# Refining a minibinder against a PHLOEM PROTEIN 2-LIKE A9-like protein

Our target is the PHLOEM PROTEIN 2-LIKE A9-like protein from Magnoliidae.

Target sequence: MASQSHQKGSRDFGKTIIQITGPDGNGFKIKPKALDIIWGGDPRYWKVPDSDDGPAELLQVCWLEVSGWLELSKLAADKTYKVSFKVSMKPDAFGWSGSPVYLMAKVGGNKFIWKSANISGKPPGEEFIIPEDLKFTVKAADLITGDAKLNFGLYEIWRGRWKGGLVIHEVEISPVPGTTP

Starting minibinder: MTIEELVAKVRKMVEESPDNKAEGAKMLVRFMRKHHVDQEEAYILSLELRDESSDEDVADVMQEP

Predicted starting complex, target first:
């Protein structure tokens, strides 16, 4: 019997991974159903969506890990992007004081880029973006490598305390205005 | 043992074999939880080792404080 402790992302272009066309080029929205969520298959810890466009709600965990990926071929060479999570906090959110979360991006075989974010003290129910500035640039050489993915993630695995009330609405990968092409 | 000594030990373990990445990540996280240590190098190393290991190597650990 296979483990059902975790959610393995269900990636479906047009449904859980949505291309967004804009004046600065193409971006993407990645819905929670397409994300890999540690403990996401266990209703004691997460309430994950059955639908393609629903949020993932953290009930409680000690080990917060949410990750995903996008084919680099979906992005333009020599262009800078920003990756971020759109989230909100439930009124009963707990365990976040003094505990920043970490956001990661990795372009192909390049080194990891990390930013931290504080999510405590946010008005309940109000959506906000984390982190403020996690940028990466896709180089033409990155598109030739055998590991041609953007990998990204949201982590808080180090405090060893229960935390909950985080709601993940989507991940957005967007071109940074004013960068060529 | 200090967190700095553990980081050095974990780096050596991983250098000796890539198969030690998952265990190294878990050692760092367990130590930081037990001793309430807040050190950025250990955070980053544990993330790197976790990302370089499979979910099956690390899955089902550490829902305990």
């Amino acid at each position: 019997m296979a483990s059902q402790s975790h959610q393995k992302g269900s990636r479906d272009f047009g449904k859980t991974i949505i291309q967004i066309t804009g004046p600065d080029g193409n971006g993407f929205k990645i819905k929670p159903k397409a994300l890999d969520i540690i403990w996401g298959g266990d209703p004691r810890y997460w309430k994950v969506p059955d639908s393609d466009d629903g949020p993932a709600e953290l009930l409680q965990v000690c080990w917060l890990e949410v990750s995903g990926w996008l084919e680099l071929s979906k992005l333009a060479a020599d262009k800078t992007y920003k990756v971020s999570f759109k989230v909100s906090m439930k009124p009963d959110a707990f365990g976040w004081s003094g505990s920043p979360v970490y956001l990661m991006a990795k372009v192909g075989g390049n080194k990891f880029i990390w930013k931290s974010a504080n999510i405590s003290g946010k008005p309940p129910g109000e959506e906000f973006i984390i982190p403020e500035d996690l940028k990466f640039t896709v180089k033409a050489a990155d598109l030739i490598t055998g590991d041609a993915k953007l990998n990204f993630g949201l982590y808080e695995i180090w405090r060893g305390r229960w935390k909950g009330g985080l709601v993940i609405h989507e991940v957005e990968i967007s071109p940074v205005p004013g960068t060529t092409p | 043992m200090t967190i700095e000594e553990l980081v050095a030990k974990v780096r050596k373990m991983v250098e000796e074999s890539p198969d030690n990445k998952a265990e190294g990540a878990k050692m760092l996280v367990r130590f930081m939880r037990k001793h309430h240590v807040d050190q950025e190098e250990a955070y980053i190393l544990s993330l790197e080792l976790r990302d370089e290991s499979s979910d099956e190597d690390v899955a089902d650990v550490m829902q305990e404080p």

Every structure and binding outcome here comes from computation, and none has been measured.

## The helices and the target's aromatic surface

We begin with L to P at position 47 and V to I at position 58. This mutant is predicted to bind worse than our baseline, the starting design. Binder L47, in the third helix, rests against target Y155 and W158, while V58, in the binder's tail loop, touches target W63. The mutant has no reliable pose. Proline may disrupt the helix, but we cannot separate the two replacements.

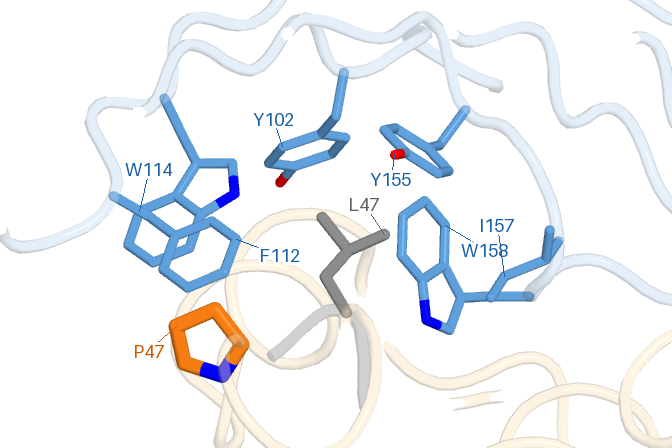
L to P at position 47, overlaid on the baseline pose, with the old side chain gray, the new one orange and target residues, including Y155 and W158, blue. Dashes in these pictures mark polar contacts in a single prediction; the text goes by what most predictions agree on, which may be fewer bonds.

Next come R to K at position 33, L to I at position 47 and R to P at position 50. The mutant ranks far worse. In the baseline, R33 on the second helix hydrogen-bonds to the backbone of target I157, and R50 on the third forms a salt bridge with target E65. The new contacts are uncertain, but proline cannot supply that charge and probably strains the helix.

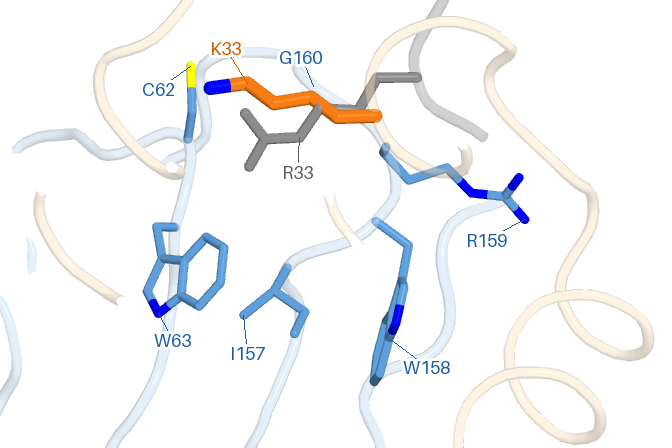
R to K at position 33, overlaid on the baseline pose near target I157, W158 and G160.

Now take R to N at position 50, V to H at position 61 and M to L at position 62. This is a far poorer predicted binder, with no dependable placement. Neutral asparagine gives up the salt bridge to target E65. The tail could matter too, since binder V61 originally grazes target W39 and W63, and binder M62 leans on that same W63.

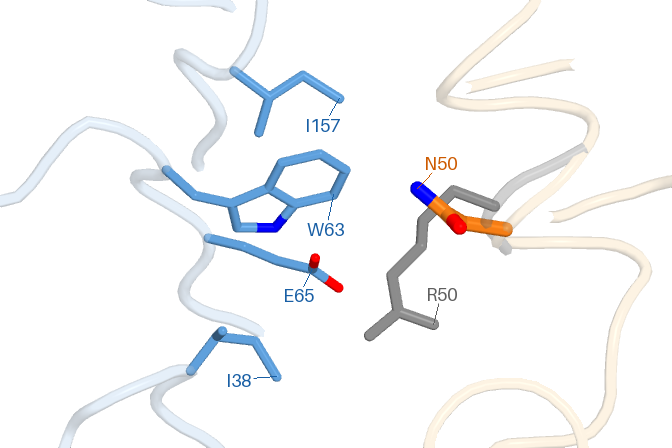
R to N at position 50, overlaid on the baseline pose beside target W63 and E65.

With L to I at position 47 and R to H at position 50, the mutant ranks about the same. Isoleucine retains the contacts with target Y155 and W158 and adds I157. Histidine hydrogen-bonds to target E65 and rests on W63. So the salt bridge appears replaceable, at least in this pairing, where another polar contact takes over. We keep the starting design.

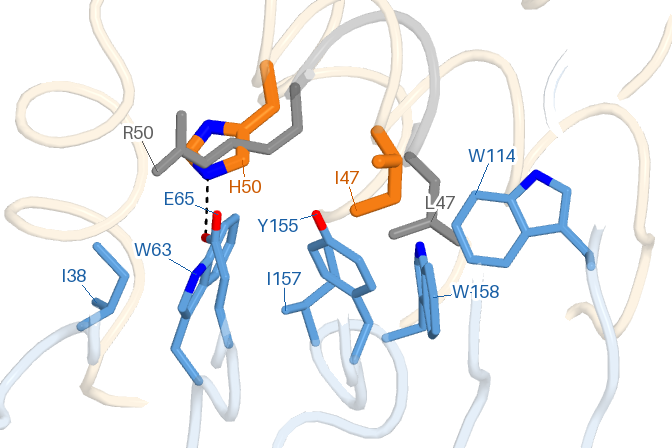
L to I at position 47 and R to H at position 50, with target W63, E65, Y155 and W158.

## The tail and the helical face

Consider Y to K at position 43 with Q to F at position 63. Predicted binding is essentially unchanged, although the pose is different. Y43, on the binder's third helix, lies against target Y102 and W158; the lysine meets target C62 instead. Q63, in the tail, nestles among target W39, V61 and W162 and hydrogen-bonds to the backbone of C62 and W63. The phenylalanine sits elsewhere, against target Y102, M104, F112, W114 and Y155. A similar rank can thus conceal a different interface. The baseline stays.

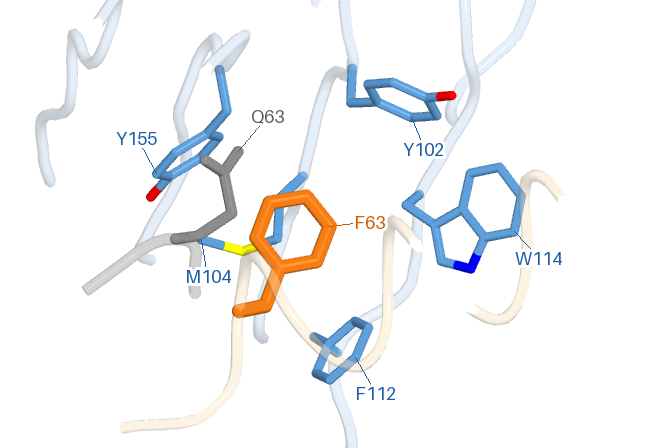
Q to F at position 63, with the old binder overlaid on the new pose near target Y102, F112 and W114.

The next mutant has M to L at position 32 and M to K at position 62. It is predicted to bind far better and becomes our baseline. On the second helix, leucine touches target W158 just as methionine does. In the tail, lysine gives up the packing against target W63 and only brushes C62. Meanwhile, the backbone of binder V61 gains a hydrogen bond to target W39, and binder V29 and E48 lose contact with target I157 and F112, respectively. Perhaps the tail settles more favorably, though these contacts hardly explain so large a gain, and neither replacement is tested alone.

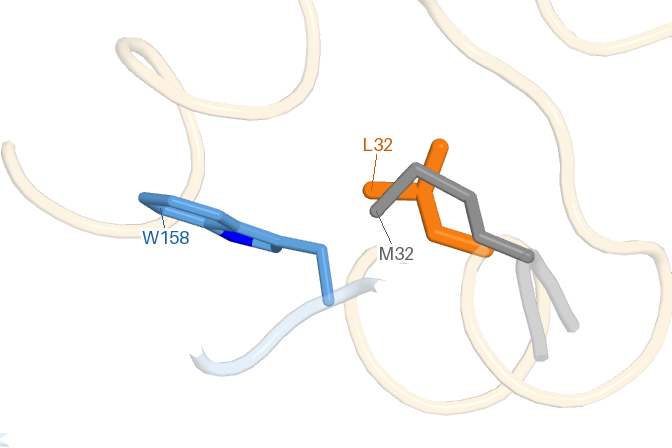
M to L at position 32, beside target W158.

From there we try L to M at position 32, Y to K at position 43 and K to M at position 62. The mutant ranks far worse. The pose shifts: binder residue 32 moves from target W158 to W39 and W63, residue 43 from target Y102 and W158 to C62 and G160, and residue 62 from target C62 to E65, Y155 and I157. Both recent replacements are undone here, so we cannot simply blame K43.

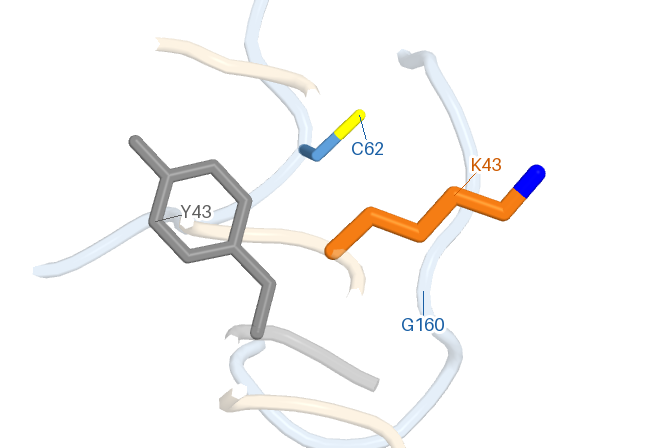
Y to K at position 43, with the old binder overlaid on the new pose near target C62 and G160.

## The third helix and its flanking loops

Combining Y to K at position 43, I to E at position 44 and A to E at position 59 gives a much poorer predicted binder. Its position on the target is unresolved. In the baseline, Y43 lies on target Y102 and W158, I44 lies on target W114, and the tail's A59 has no consistent partner. Bringing charges onto this aromatic surface may be costly, since they must shed some surrounding water.

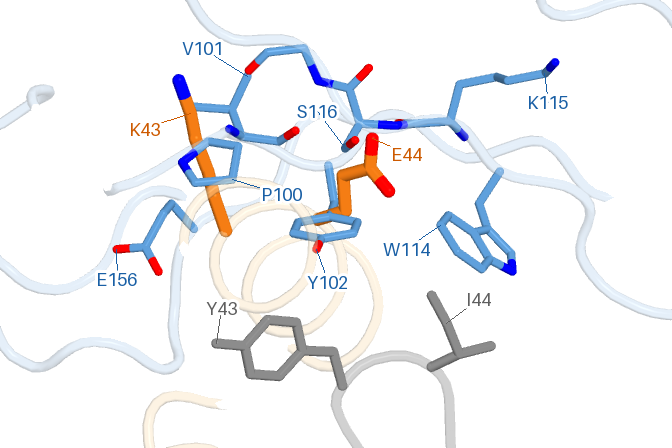
I to E at position 44 and Y to K at position 43, overlaid on the baseline pose near target Y102 and W114.

What about H to N at position 36 with A to E at position 59? This mutant is predicted to bind far worse and cannot be placed reliably. Binder H36, in the loop between the second and third helices, hydrogen-bonds to the backbone of target R159, and asparagine might not reach. Glutamate at 59 could also contribute, though the contacts offer no reason why.

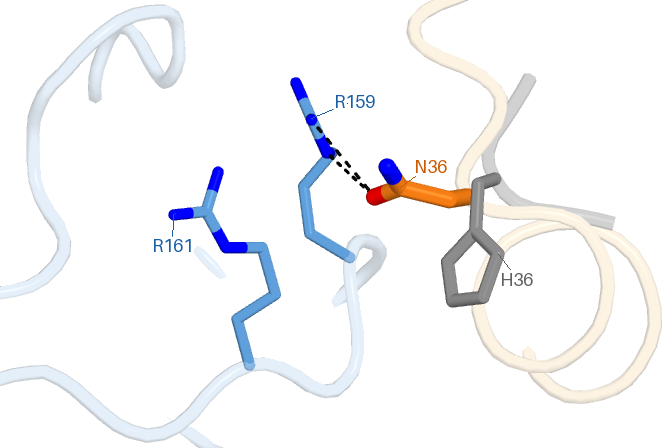
H to N at position 36, with target R159 and R161.

We turn to L to S at position 47 and Q to M at position 63, which together rank far worse. No trustworthy pose emerges. Small, polar serine probably cannot cover target F112, Y155 and W158 as leucine does. Methionine, for its part, lacks the amide that suits glutamine to bonding with the backbone of target C62 and W63.

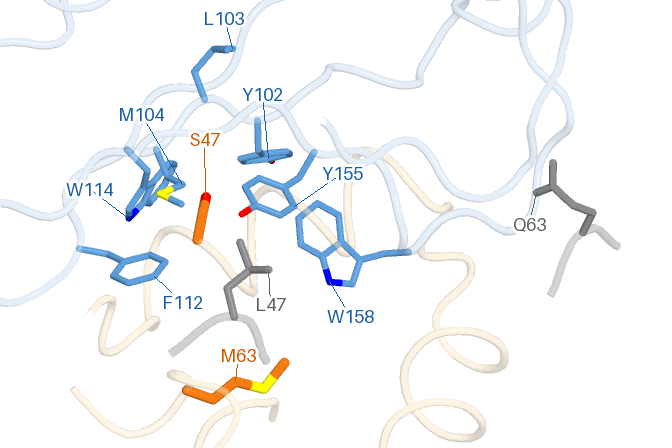
Q to M at position 63 and L to S at position 47, overlaid on the baseline pose, with target F112, Y155 and W158.

With V to P at position 29 and Q to L at position 63, predicted binding is again far worse, and the pose is uncertain. Binder V29 sits against target W63. Proline there may distort the second helix, while leucine removes a hydrogen-bonding side chain from the tail. Either could account for the loss.

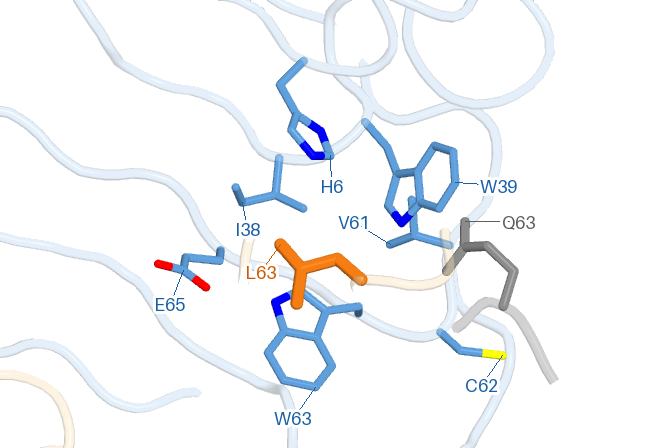
Q to L at position 63, overlaid on the baseline pose near target W39, C62 and W63.

Next are E to Q at position 23, Y to K at position 43 and I to E at position 44. The mutant ranks far worse. Position 23, on the second helix, has no lasting target contact either way. The lysine hydrogen-bonds to target Y102 and touches W114 and W158, while the glutamate takes isoleucine's place against W114. Binder R33 loses a backbone hydrogen bond with target W158, and binder V61 loses its packing against target I38 and W39. A carboxylate against tryptophan is a plausible liability, but it is not isolated here.

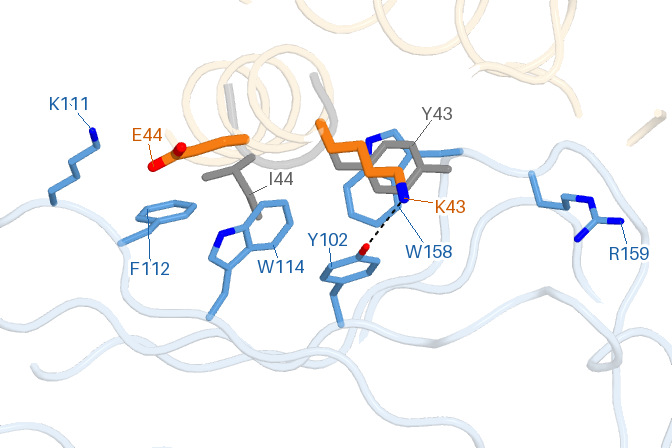
Y to K at position 43 and I to E at position 44, with target Y102, W114 and W158.

## Along the third helix and out to the tail

Now we make L to M at position 32, Y to K at position 43 and D to Y at position 51. This is a better predicted binder, and all three replacements carry forward. Methionine keeps the contact with target W158, and lysine keeps Y102 and W158. On the third helix, D51 touches target F112 and forms a salt bridge with K106. Tyrosine surrenders that bridge but still rests on both residues, and it adds a hydrogen bond to target N151.

Elsewhere, binder V29 regains target I157, and binder R33 exchanges its backbone bond with target W158 for bonds to the backbone of C62 and I157. Tyrosine's longer reach is an attractive explanation, but the credit belongs to the combination.

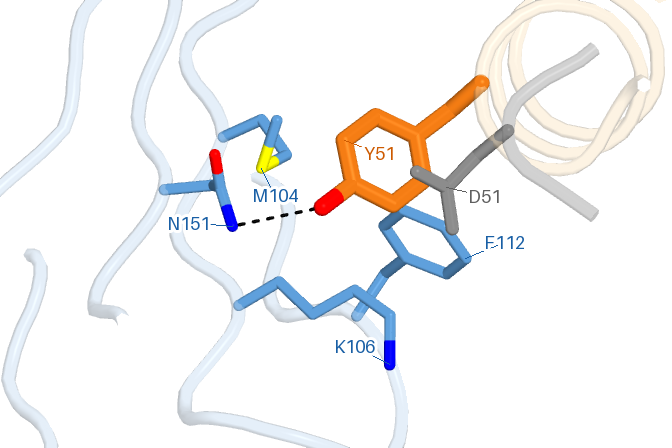
D to Y at position 51, with target M104, K106, F112 and N151.

On this baseline, we try K to L at position 43, E to V at position 52 and Q to L at position 63. The mutant is predicted to bind far worse. In a shifted pose, L43 meets target Y102, F112, W114 and Y155, while position 52 loses target F112. L63 touches only target W63, giving up glutamine's pocket and hydrogen bonds, and binder R33 loses its bonds to target C62 and I157. Binder E64 and P65 now reach target W39, apparently without compensating.

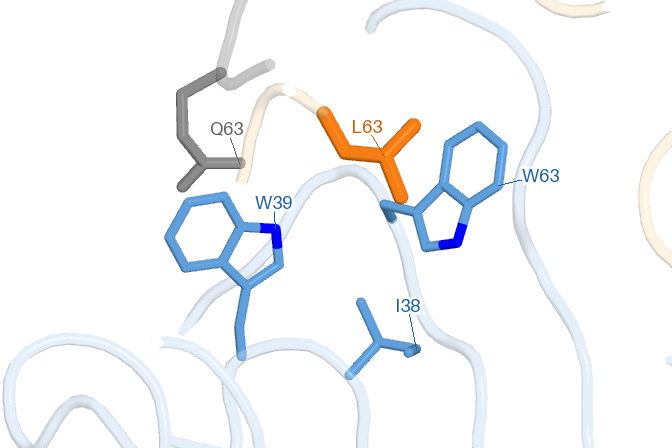
Q to L at position 63, with the old binder overlaid on the new pose near target I38, W39 and W63.

Pairing L to F at position 47 with Q to Y at position 63 leaves the ranking about level, so the baseline stands. The pose shifts again. Phenylalanine keeps target W114 and Y155, trading W158 for M104 and F112. Tyrosine leaves glutamine's pocket for target H6 and I38, and its backbone hydrogen-bonds to target W39. These new contacts may offset the lost ones.

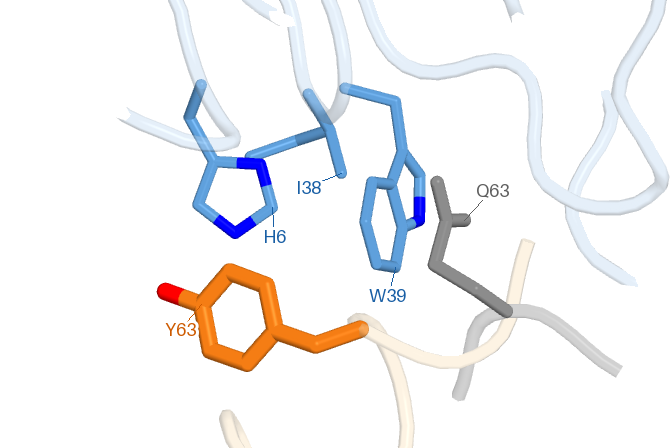
Q to Y at position 63, with the old binder overlaid on the new pose near target H6, I38 and W39.

Take E to V at position 40, L to P at position 47 and E to H at position 52. This mutant ranks far worse, with no convincing pose. All three lie in the third helix. Valine cannot reproduce glutamate's hydrogen bond to target Y102, histidine changes a residue touching target F112, and proline probably disturbs the helix where it meets target W114, Y155 and W158.

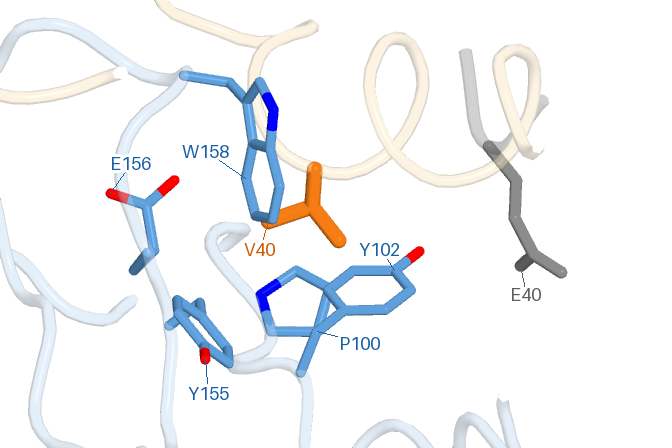
E to V at position 40, overlaid on the baseline pose near target P100, Y102 and W158.

## The interface as a whole

The best design carries Y to K at position 43, D to Y at position 51 and M to K at position 62. It is predicted to bind far better than the start, with a confidently modelled interface.

Final sequence: MTIEELVAKVRKMVEESPDNKAEGAKMLVRFMRKHHVDQEEAKILSLELRYESSDEDVADVKQEP

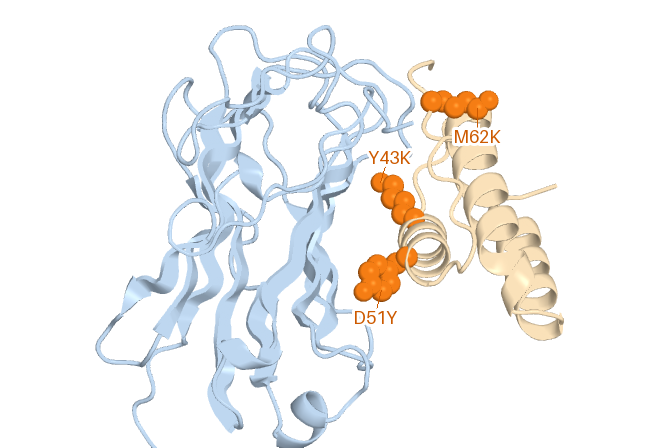
The final complex, with the target pale blue, the binder pale orange and side chains that differ from the start as orange spheres.

So what does this target want? The predictions favor nonpolar side chains against its aromatic surface: binder V29 on target W63, M32 or leucine on target W158, I44 on target W114, and L47 on target W114, Y155 and W158. Isoleucine and phenylalanine are tolerated at 47 in the combinations tried.

Around that core, they favor polar partners: binder R33 for the target's backbone, E40 for target Y102, S46 and E48 for target W158 and W114, and a salt bridge or hydrogen bond from position 50 to target E65. The best combination also lays K43 along target Y102 and W158 and extends Y51 to target N151.

In the tail, they favor binder V61 against target I38, W39 and W63, lysine at 62 despite its scant contact, and Q63 bonded to the target's backbone. Mutants with an aromatic residue at 63 only break even, in altered poses.

Finally, the predictions argue against proline in the contacting helices, glutamate at 44 or 59, serine at 47, and leucine or methionine at 63. Each appears only alongside other replacements, so these cautions remain inferences.